# Design review: a nanobody against a Vibrio DUF3293 domain-containing protein

The target is a DUF3293 domain-containing protein from Vibrio; the sequence used may be one domain of it. DUF marks a domain of unknown function.

Target sequence: MRKYQINDWLWQAYASTHFVFSLPFPSPEFSIITAWNPQSCRLSYRENRANNEQLCQQFNSYPWAPVLAGDAAFEWVEESFAVAICLELALNLGRKFEQNAIFYVQNETVFLHSCIDSRCDELGVLSERIYVSG

The site combines several surfaces. Strands supply V20, W64, A65, P66, V67, L68, E79 and F81, which are mostly nonpolar. Helices add the polar or charged Y45, R49, N52 and E53. Loops contribute F21, S22, L23, W36, A73, F74, E75 and the stretch Y131 to G134.

The binder is a nanobody, numbered sequentially along the chain rather than by an antibody scheme.

Starting binder sequence: QVQLVESGGGLVQAGGSLRLSCAASGFTGRILGMHWYRQAPGKEREWVAAIYTIGGGTHYADSVKGRFTISRDNAKNTVYLQMNSLKPEDTAVYYCNVEEFERGRGLQNYWGQGTQVTVSA

Predicted starting complex, target first:
């Protein structure tokens, strides 16, 4: 298992993530995870879509919905999923798909969790992290 | 102008089949998902099925799972709902819904006018 630290600049970028949900996700607890750009290495759109199809196959019968995740201005966007799985399973999937971090939402509060170590930050209310145009 | 045009509704006997179509045009952004909803007289509008552009997956309400199939033709920008083994409780107006995302405008939801499906005993 590879050991390295997520640098503070990258962590702060993750902590500033905003979201667009396809539909309101009804579960009070869910994870937001992606297989986009493993190890933060830019891949082609087709490669990233293929990675996400593989991730999506791991959801089995758990409820899920697509989510767009990006910076506050949505100049950078990663196709992601909201999925009603527990934190432990979400971290395992994030590691399997070589992600540095995942989000966990509990009772409308967003948490950023490292897949690499025990780092976790509470980011605040989900409604304040929904992308707002204009 | 964004337009959604449903078709394919009608009267059918229980056990029969119908195929609904929703032709979509006029989108300038990214389509995130296409959905079918239905509303029976005196009831709330309920979600029936979804097909997403992300993940390539389809989803169904429990009441239609195994009987209905959602699909799409990307070249025609059309979504379909194949309804098999129809029951009287499937009687409703069926609505097409498209979710579009565009940076600057955000998430937009578009609805068609609806198509009536009537299933007789």

In the starting model, the binder's CDR1 pairs R30 with target E79 and sets L32 on L68. In CDR2, Y52 and I54 lie on P66 and its neighbors. In CDR3, E99 meets S22, F101 sits among V20, L68, F74 and Y131, and R103 reaches F74 and E75. Structures and binding changes alike are computed here, and no measurement has confirmed them.

1. The first variant carries L32F in CDR1. In the starting model, binder L32 packs against target L68 alone. The change is predicted to strengthen binding, and F32 enters the running best. The new ring contacts S22, P66 and L68, while nearby H35 and Y52 gain hydrogen bonds to S22. The likely reason is size: phenylalanine covers more of this nonpolar surface than leucine. The salt bridge from R103 to E75 is lost in the new model.

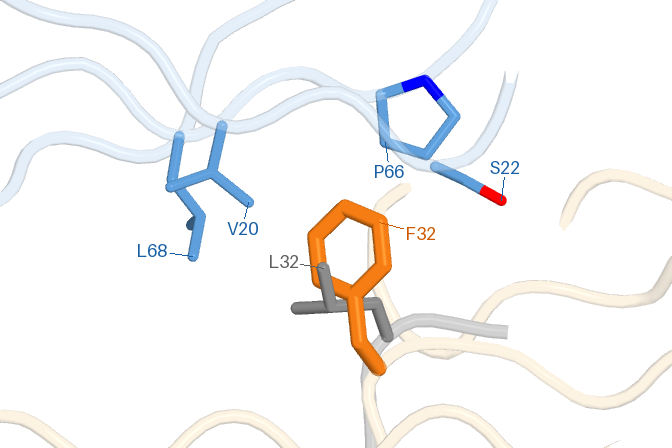
Close-up of L32F, with the old side chain gray, the new one orange, and target residues V20, S22, P66 and L68 blue. In every panel, a dashed line is a polar contact in that particular model; the text goes by what most predictions agree on, which may be fewer bonds.

2. Next comes E99Q in CDR3. Binder E99 hydrogen-bonds to target S22 and packs against it. Predicted affinity rises, so Q99 joins F32 in the running best. Glutamine keeps both contacts and adds a side-chain hydrogen bond to the backbone of S22. A neutral amide probably suits this spot better than a negative charge.

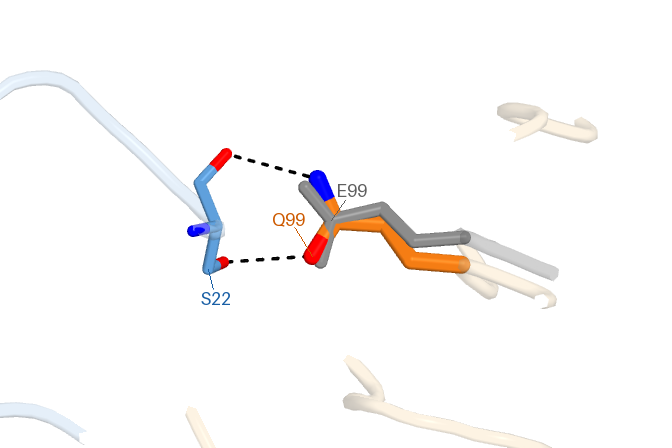
Close-up of E99Q beside target residue S22.

3. This variant makes a single CDR2 change, G57F. In the running best, binder G57 only grazes target W64. The change is predicted to weaken binding, and G57 stays. F57 does pack against W64, so the contacts do not explain the fall; one more aromatic contact is evidently not enough here.

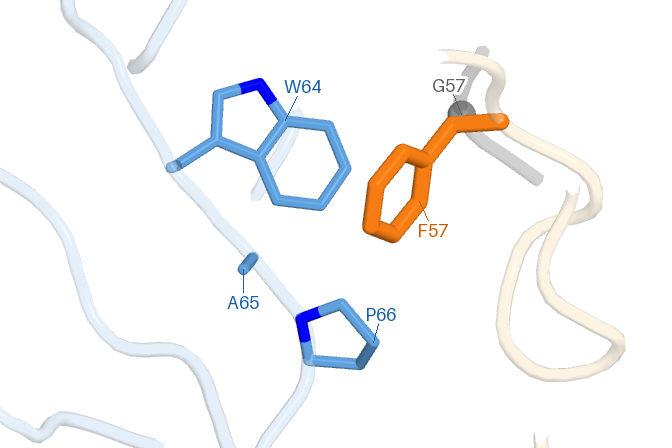
Close-up of G57F near target residues W64, A65 and P66.

4. G55Y/G57F puts the same phenylalanine beside a second CDR2 change. Binder G55 lies close to target C56, W64 and F81 without firm contact, and G57 grazes W64. Binding is predicted to strengthen, and both changes are carried forward. Y55 packs against R49, N52 and E79 and hydrogen-bonds to N52 and E79; F57 packs against C56, W64 and F81. Since G57F alone fell short on the same background, the gain depends on Y55. Tyrosine probably suits this mixed surface because it offers both a ring and a polar hydroxyl.

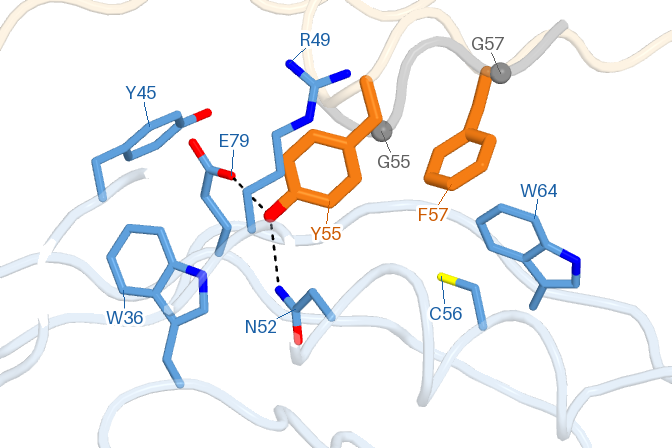
Close-up of G55Y/G57F, the old binder laid onto the new pose, with target residues W36, Y45, R49, N52, C56, W64 and E79.

5. R103T shortens a CDR3 side chain. Binder R103 packs against target A73, F74 and E75. Predicted affinity falls sharply, and R103 is kept. T103 makes only loose contact with A73, F74 and Y131. Threonine is smaller and uncharged, so it likely cannot replace arginine's reach or its attraction to the acidic E75.

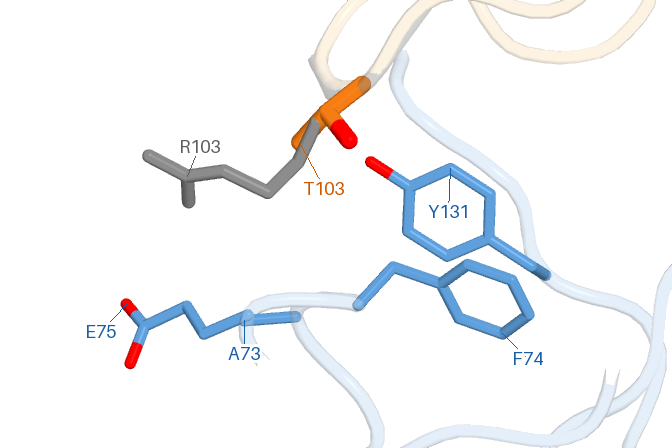
Close-up of R103T near target residues A73, F74, E75 and Y131.

6. F32L/Y55G returns two positions to their starting residues. In the running best, F32 packs against target V20, S22, P66 and L68, while Y55 packs against and hydrogen-bonds within the group R49, N52 and E79. The pair is predicted to weaken binding greatly, and neither change is kept. L32 retains only S22 and L68, and G55 barely meets E53. Lost side-chain surface at both positions is the probable cause, though this variant cannot divide the blame.

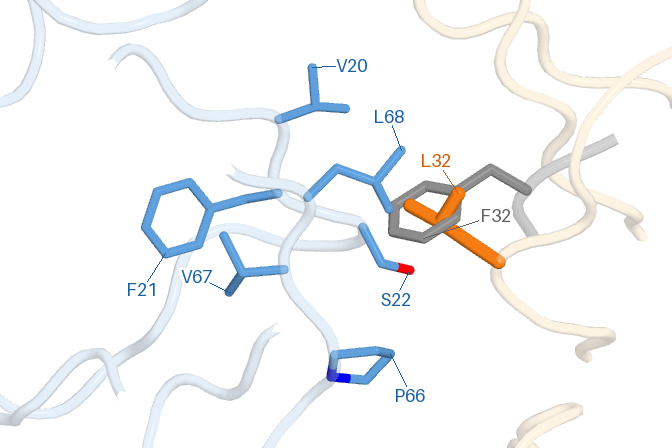
Close-up of F32L near target residues V20, F21, S22, P66, V67 and L68.

7. F57Y adds one hydroxyl group to the CDR2 ring. Binder F57 packs against target C56, W64 and F81. A large drop in predicted affinity follows, and F57 remains. Y57 keeps W64 but loses C56 and F81, and H59 lets go of W64 as well. The added polarity may fit poorly beside these largely nonpolar neighbors.

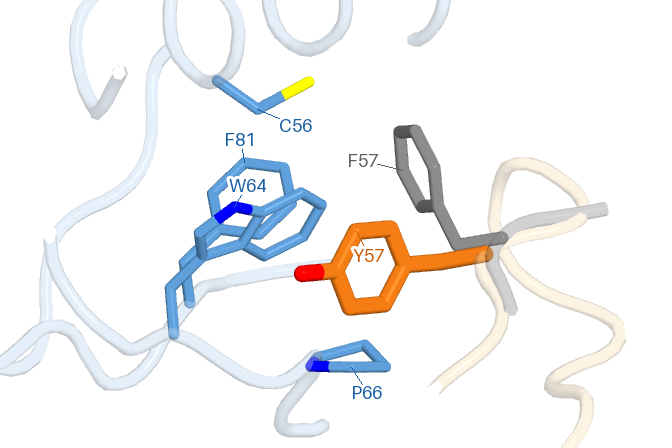
Close-up of F57Y near target residues C56, W64, P66 and F81.

8. F101N/R105Y alters two CDR3 positions. Binder F101 packs against target V20, L68, F74 and Y131, and the backbone of R105 hydrogen-bonds to S133. Together the changes are predicted to weaken binding by a wide margin, so the running best stands. The pose shifts: N101 now touches V77, Y105 has only a faint contact with Y131, and F32 loses V20 and S22. A small polar asparagine is probably a poor substitute for phenylalanine among nonpolar residues, but the share due to R105Y is unknown.

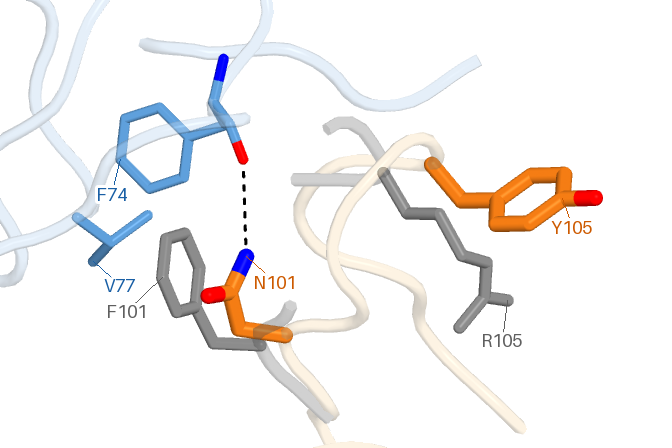
Close-up of F101N/R105Y, the old binder laid onto the new pose, with target residues F74 and V77.

9. L107V trims a CDR3 side chain that packs against target V20. Predicted affinity falls steeply, and L107 is retained. V107 still packs against V20, yet the pose shifts: Y55 loses E79, and F57 loses C56 and F81. Valine's smaller size may matter, but the local contact does not explain so large an effect.

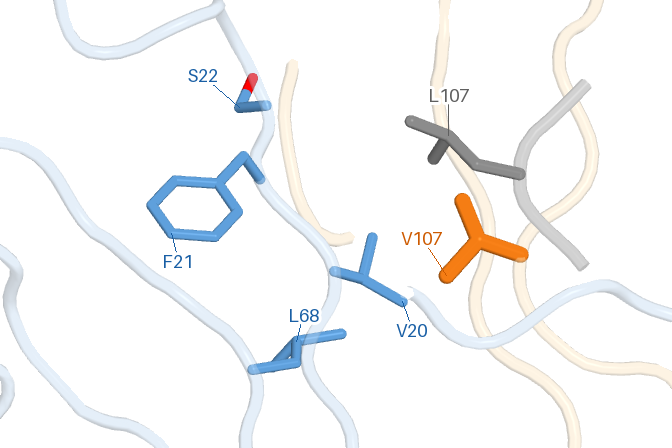
Close-up of L107V near target residues V20, F21, S22 and L68.

10. G33A/F57M/G104R spans CDR1, CDR2 and CDR3. Binder G33 has no steady target contact, F57 packs against C56, W64 and F81, and the backbone of G104 hydrogen-bonds to Y131. The trio is predicted to strengthen binding, and all three changes enter the running best. A33 lightly touches S22, M57 packs against W64 and P66, and R104 bonds backbone to backbone with G134. Methionine keeps the position nonpolar, which may help, but no single change can claim the gain.

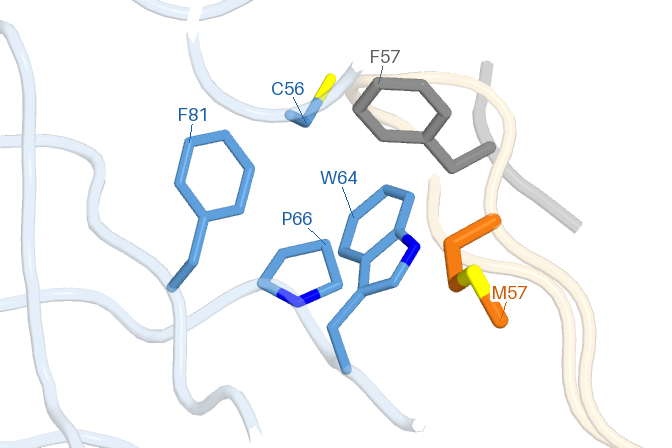
Close-up of F57M near target residues C56, W64, P66 and F81.

11. F32P/Y52E/R103S removes three contacting side chains. In the running best, F32 packs against target V20, S22, P66 and L68; Y52 against S22, A65 and P66; and R103 against F74, with backbone hydrogen bonds to Y131 and G134. Binding is predicted to weaken greatly, and none of the changes is kept. The model settles on no reliable pose, so new contacts cannot be read. Placing a negative charge at position 52, beside A65 and P66, is one plausible problem among three.

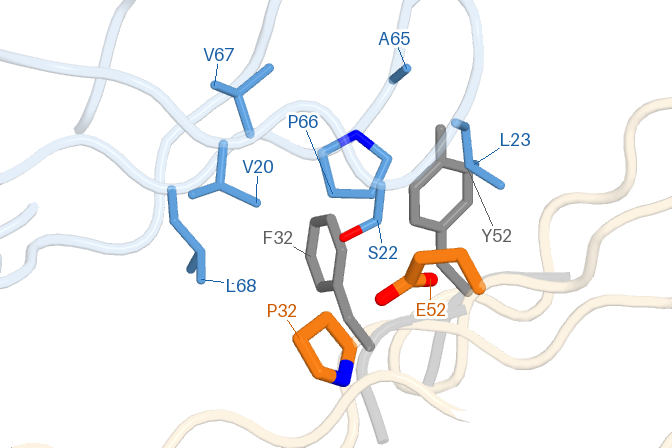
Close-up of F32P/Y52E near target residues V20, S22, L23, A65, P66, V67 and L68.

12. R30A/F32S/Q99I changes two CDR1 positions and one in CDR3. Binder R30 forms a salt bridge with target E79, F32 covers V20, S22, P66 and L68, and Q99 hydrogen-bonds to S22. Predicted affinity drops heavily, leaving the running best unchanged. A30 has no steady contact, S32 only hydrogen-bonds to S22, and I99 packs against S22 and L23. Lost charge pairing and lost nonpolar cover probably both contribute, in unknown proportion.

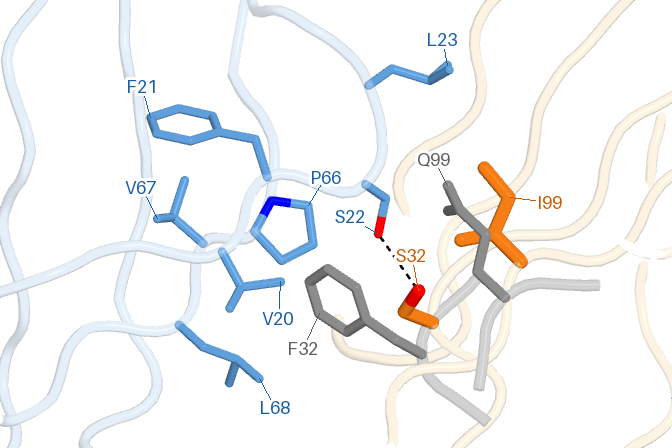
Close-up of F32S/Q99I near target residues V20, F21, S22, L23, P66, V67 and L68.

13. H35N/Y52F/I54V makes three modest substitutions. Binder H35 hydrogen-bonds to target S22 and packs against L23, Y52 packs against S22, A65 and P66, and I54 packs against P66 and E79. The set is predicted to weaken binding severely, and all three original residues stay. N35 has no steady contact, F52 loses A65, and V54 trades P66 for R49. Smaller side chains at 35 and 54 may leave surface uncovered, but the three effects cannot be separated.

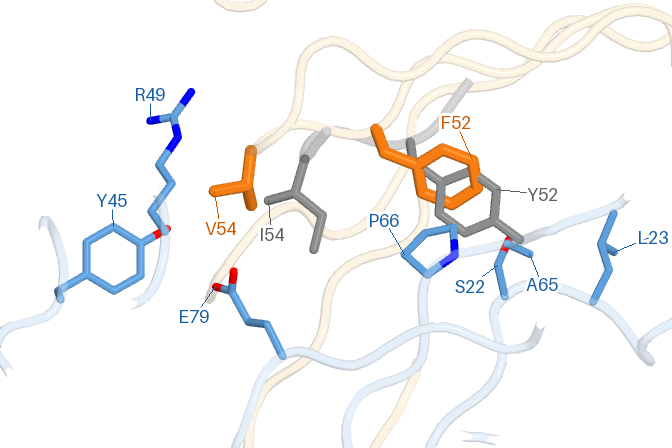
Close-up of Y52F/I54V near target residues S22, L23, Y45, R49, A65, P66 and E79.

14. F32L/Y52H/Y55G cuts back three aromatic side chains. Binder F32 and Y52 both contact target S22 and P66, with F32 also on V20 and L68 and Y52 on A65. Y55 hydrogen-bonds to R49, N52 and E79 and packs widely around them. Predicted affinity again falls far, and nothing is carried forward. L32 keeps only L68, H52 only P66, and G55 just brushes R49. Loss of aromatic surface is the likely shared cause.

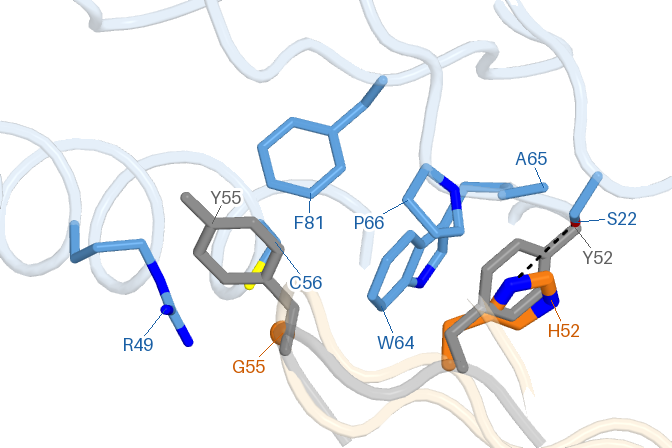
Close-up of Y52H/Y55G near target residues S22, R49, C56, W64, A65, P66 and F81.

15. I54L/Q99E/G106R mixes a subtle CDR2 change with two in CDR3. Binder I54 packs against target P66 and E79, Q99 hydrogen-bonds to the side chain and backbone of S22, and G106 lies loosely near Y131, V132 and S133. Binding is predicted to weaken, and the running best holds. L54 keeps its contacts, E99 loses the bond to the S22 backbone, and R106 finds no steady partner. The return of a negative charge at 99 may contribute, in line with E99Q, but the other changes could matter too.

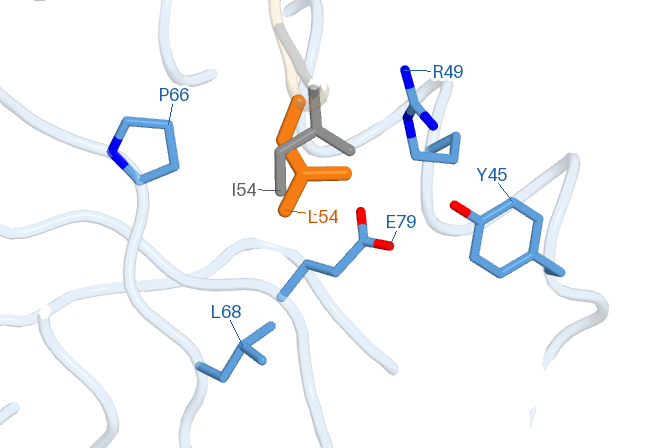
Close-up of I54L near target residues Y45, R49, P66, L68 and E79.

16. F32Y/R103W tests two more side chains. Binder F32 packs against target V20, S22, P66 and L68; R103 packs against F74 and makes backbone hydrogen bonds to Y131 and G134. The pair is predicted to weaken binding strongly, and neither change is adopted. Y32 hydrogen-bonds to the P66 backbone but no longer packs against V20 or P66, while W103 keeps only the Y131 bond. Added polarity at 32 and lost charge at 103 are both possible causes.

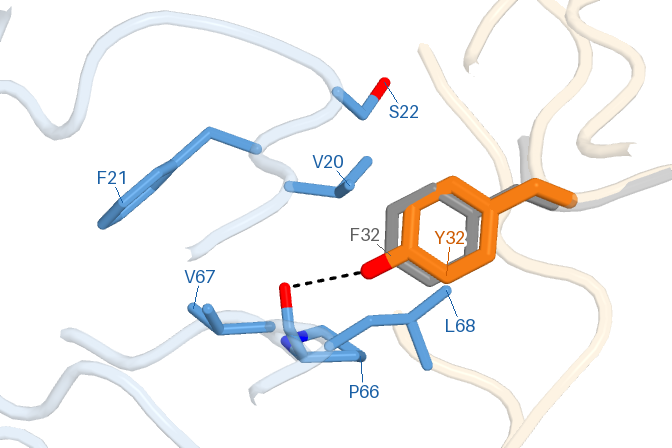
Close-up of F32Y near target residues V20, F21, S22, P66, V67 and L68.

The overall best is therefore the G33A/F57M/G104R variant, which also carries L32F, E99Q and G55Y. Position 57, glycine at the start, ends as methionine. Its interface is modelled with confidence, and its predicted affinity is far above that of the starting binder.

Final binder sequence: QVQLVESGGGLVQAGGSLRLSCAASGFTGRIFAMHWYRQAPGKEREWVAAIYTIYGMTHYADSVKGRFTISRDNAKNTVYLQMNSLKPEDTAVYYCNVQEFERRRGLQNYWGQGTQVTVSA

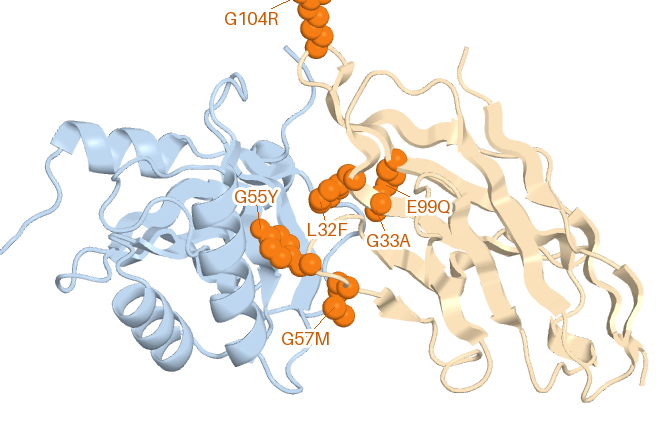
The whole final complex, with the target pale blue, the binder pale orange, and side chains that differ from the start shown as orange spheres.

What does this target want from a binder? The predictions favor a large, nonpolar aromatic at 32, over V20, S22, P66 and L68. Phenylalanine beats leucine there in a direct comparison, while proline, serine and tyrosine appear only in losing combinations. They also favor tyrosine at 55, able to pack and hydrogen-bond around R49, N52 and E79. Position 57 seems to want a nonpolar side chain near W64, but only with Y55 in place: phenylalanine fails without it, and tyrosine at 57 fares badly even with it.

In CDR3, the predictions favor neutral glutamine over glutamate at 99, facing S22, and arginine at 103, near F74 and E75. They favor leucine over valine at 107, though the contacts do not say why. Keeping F101 among V20, L68, F74 and Y131 looks wise, as does keeping R30 opposite E79, H35, Y52 and I54; changes at these positions were tried only in company, so their individual weight is uncertain. The same doubt covers the benefit of A33 and R104.

What to avoid, on these predictions, is shrinking the side chains at 55 and 103, placing small or polar residues over the nonpolar strand surface, and assuming that an added contact means tighter binding.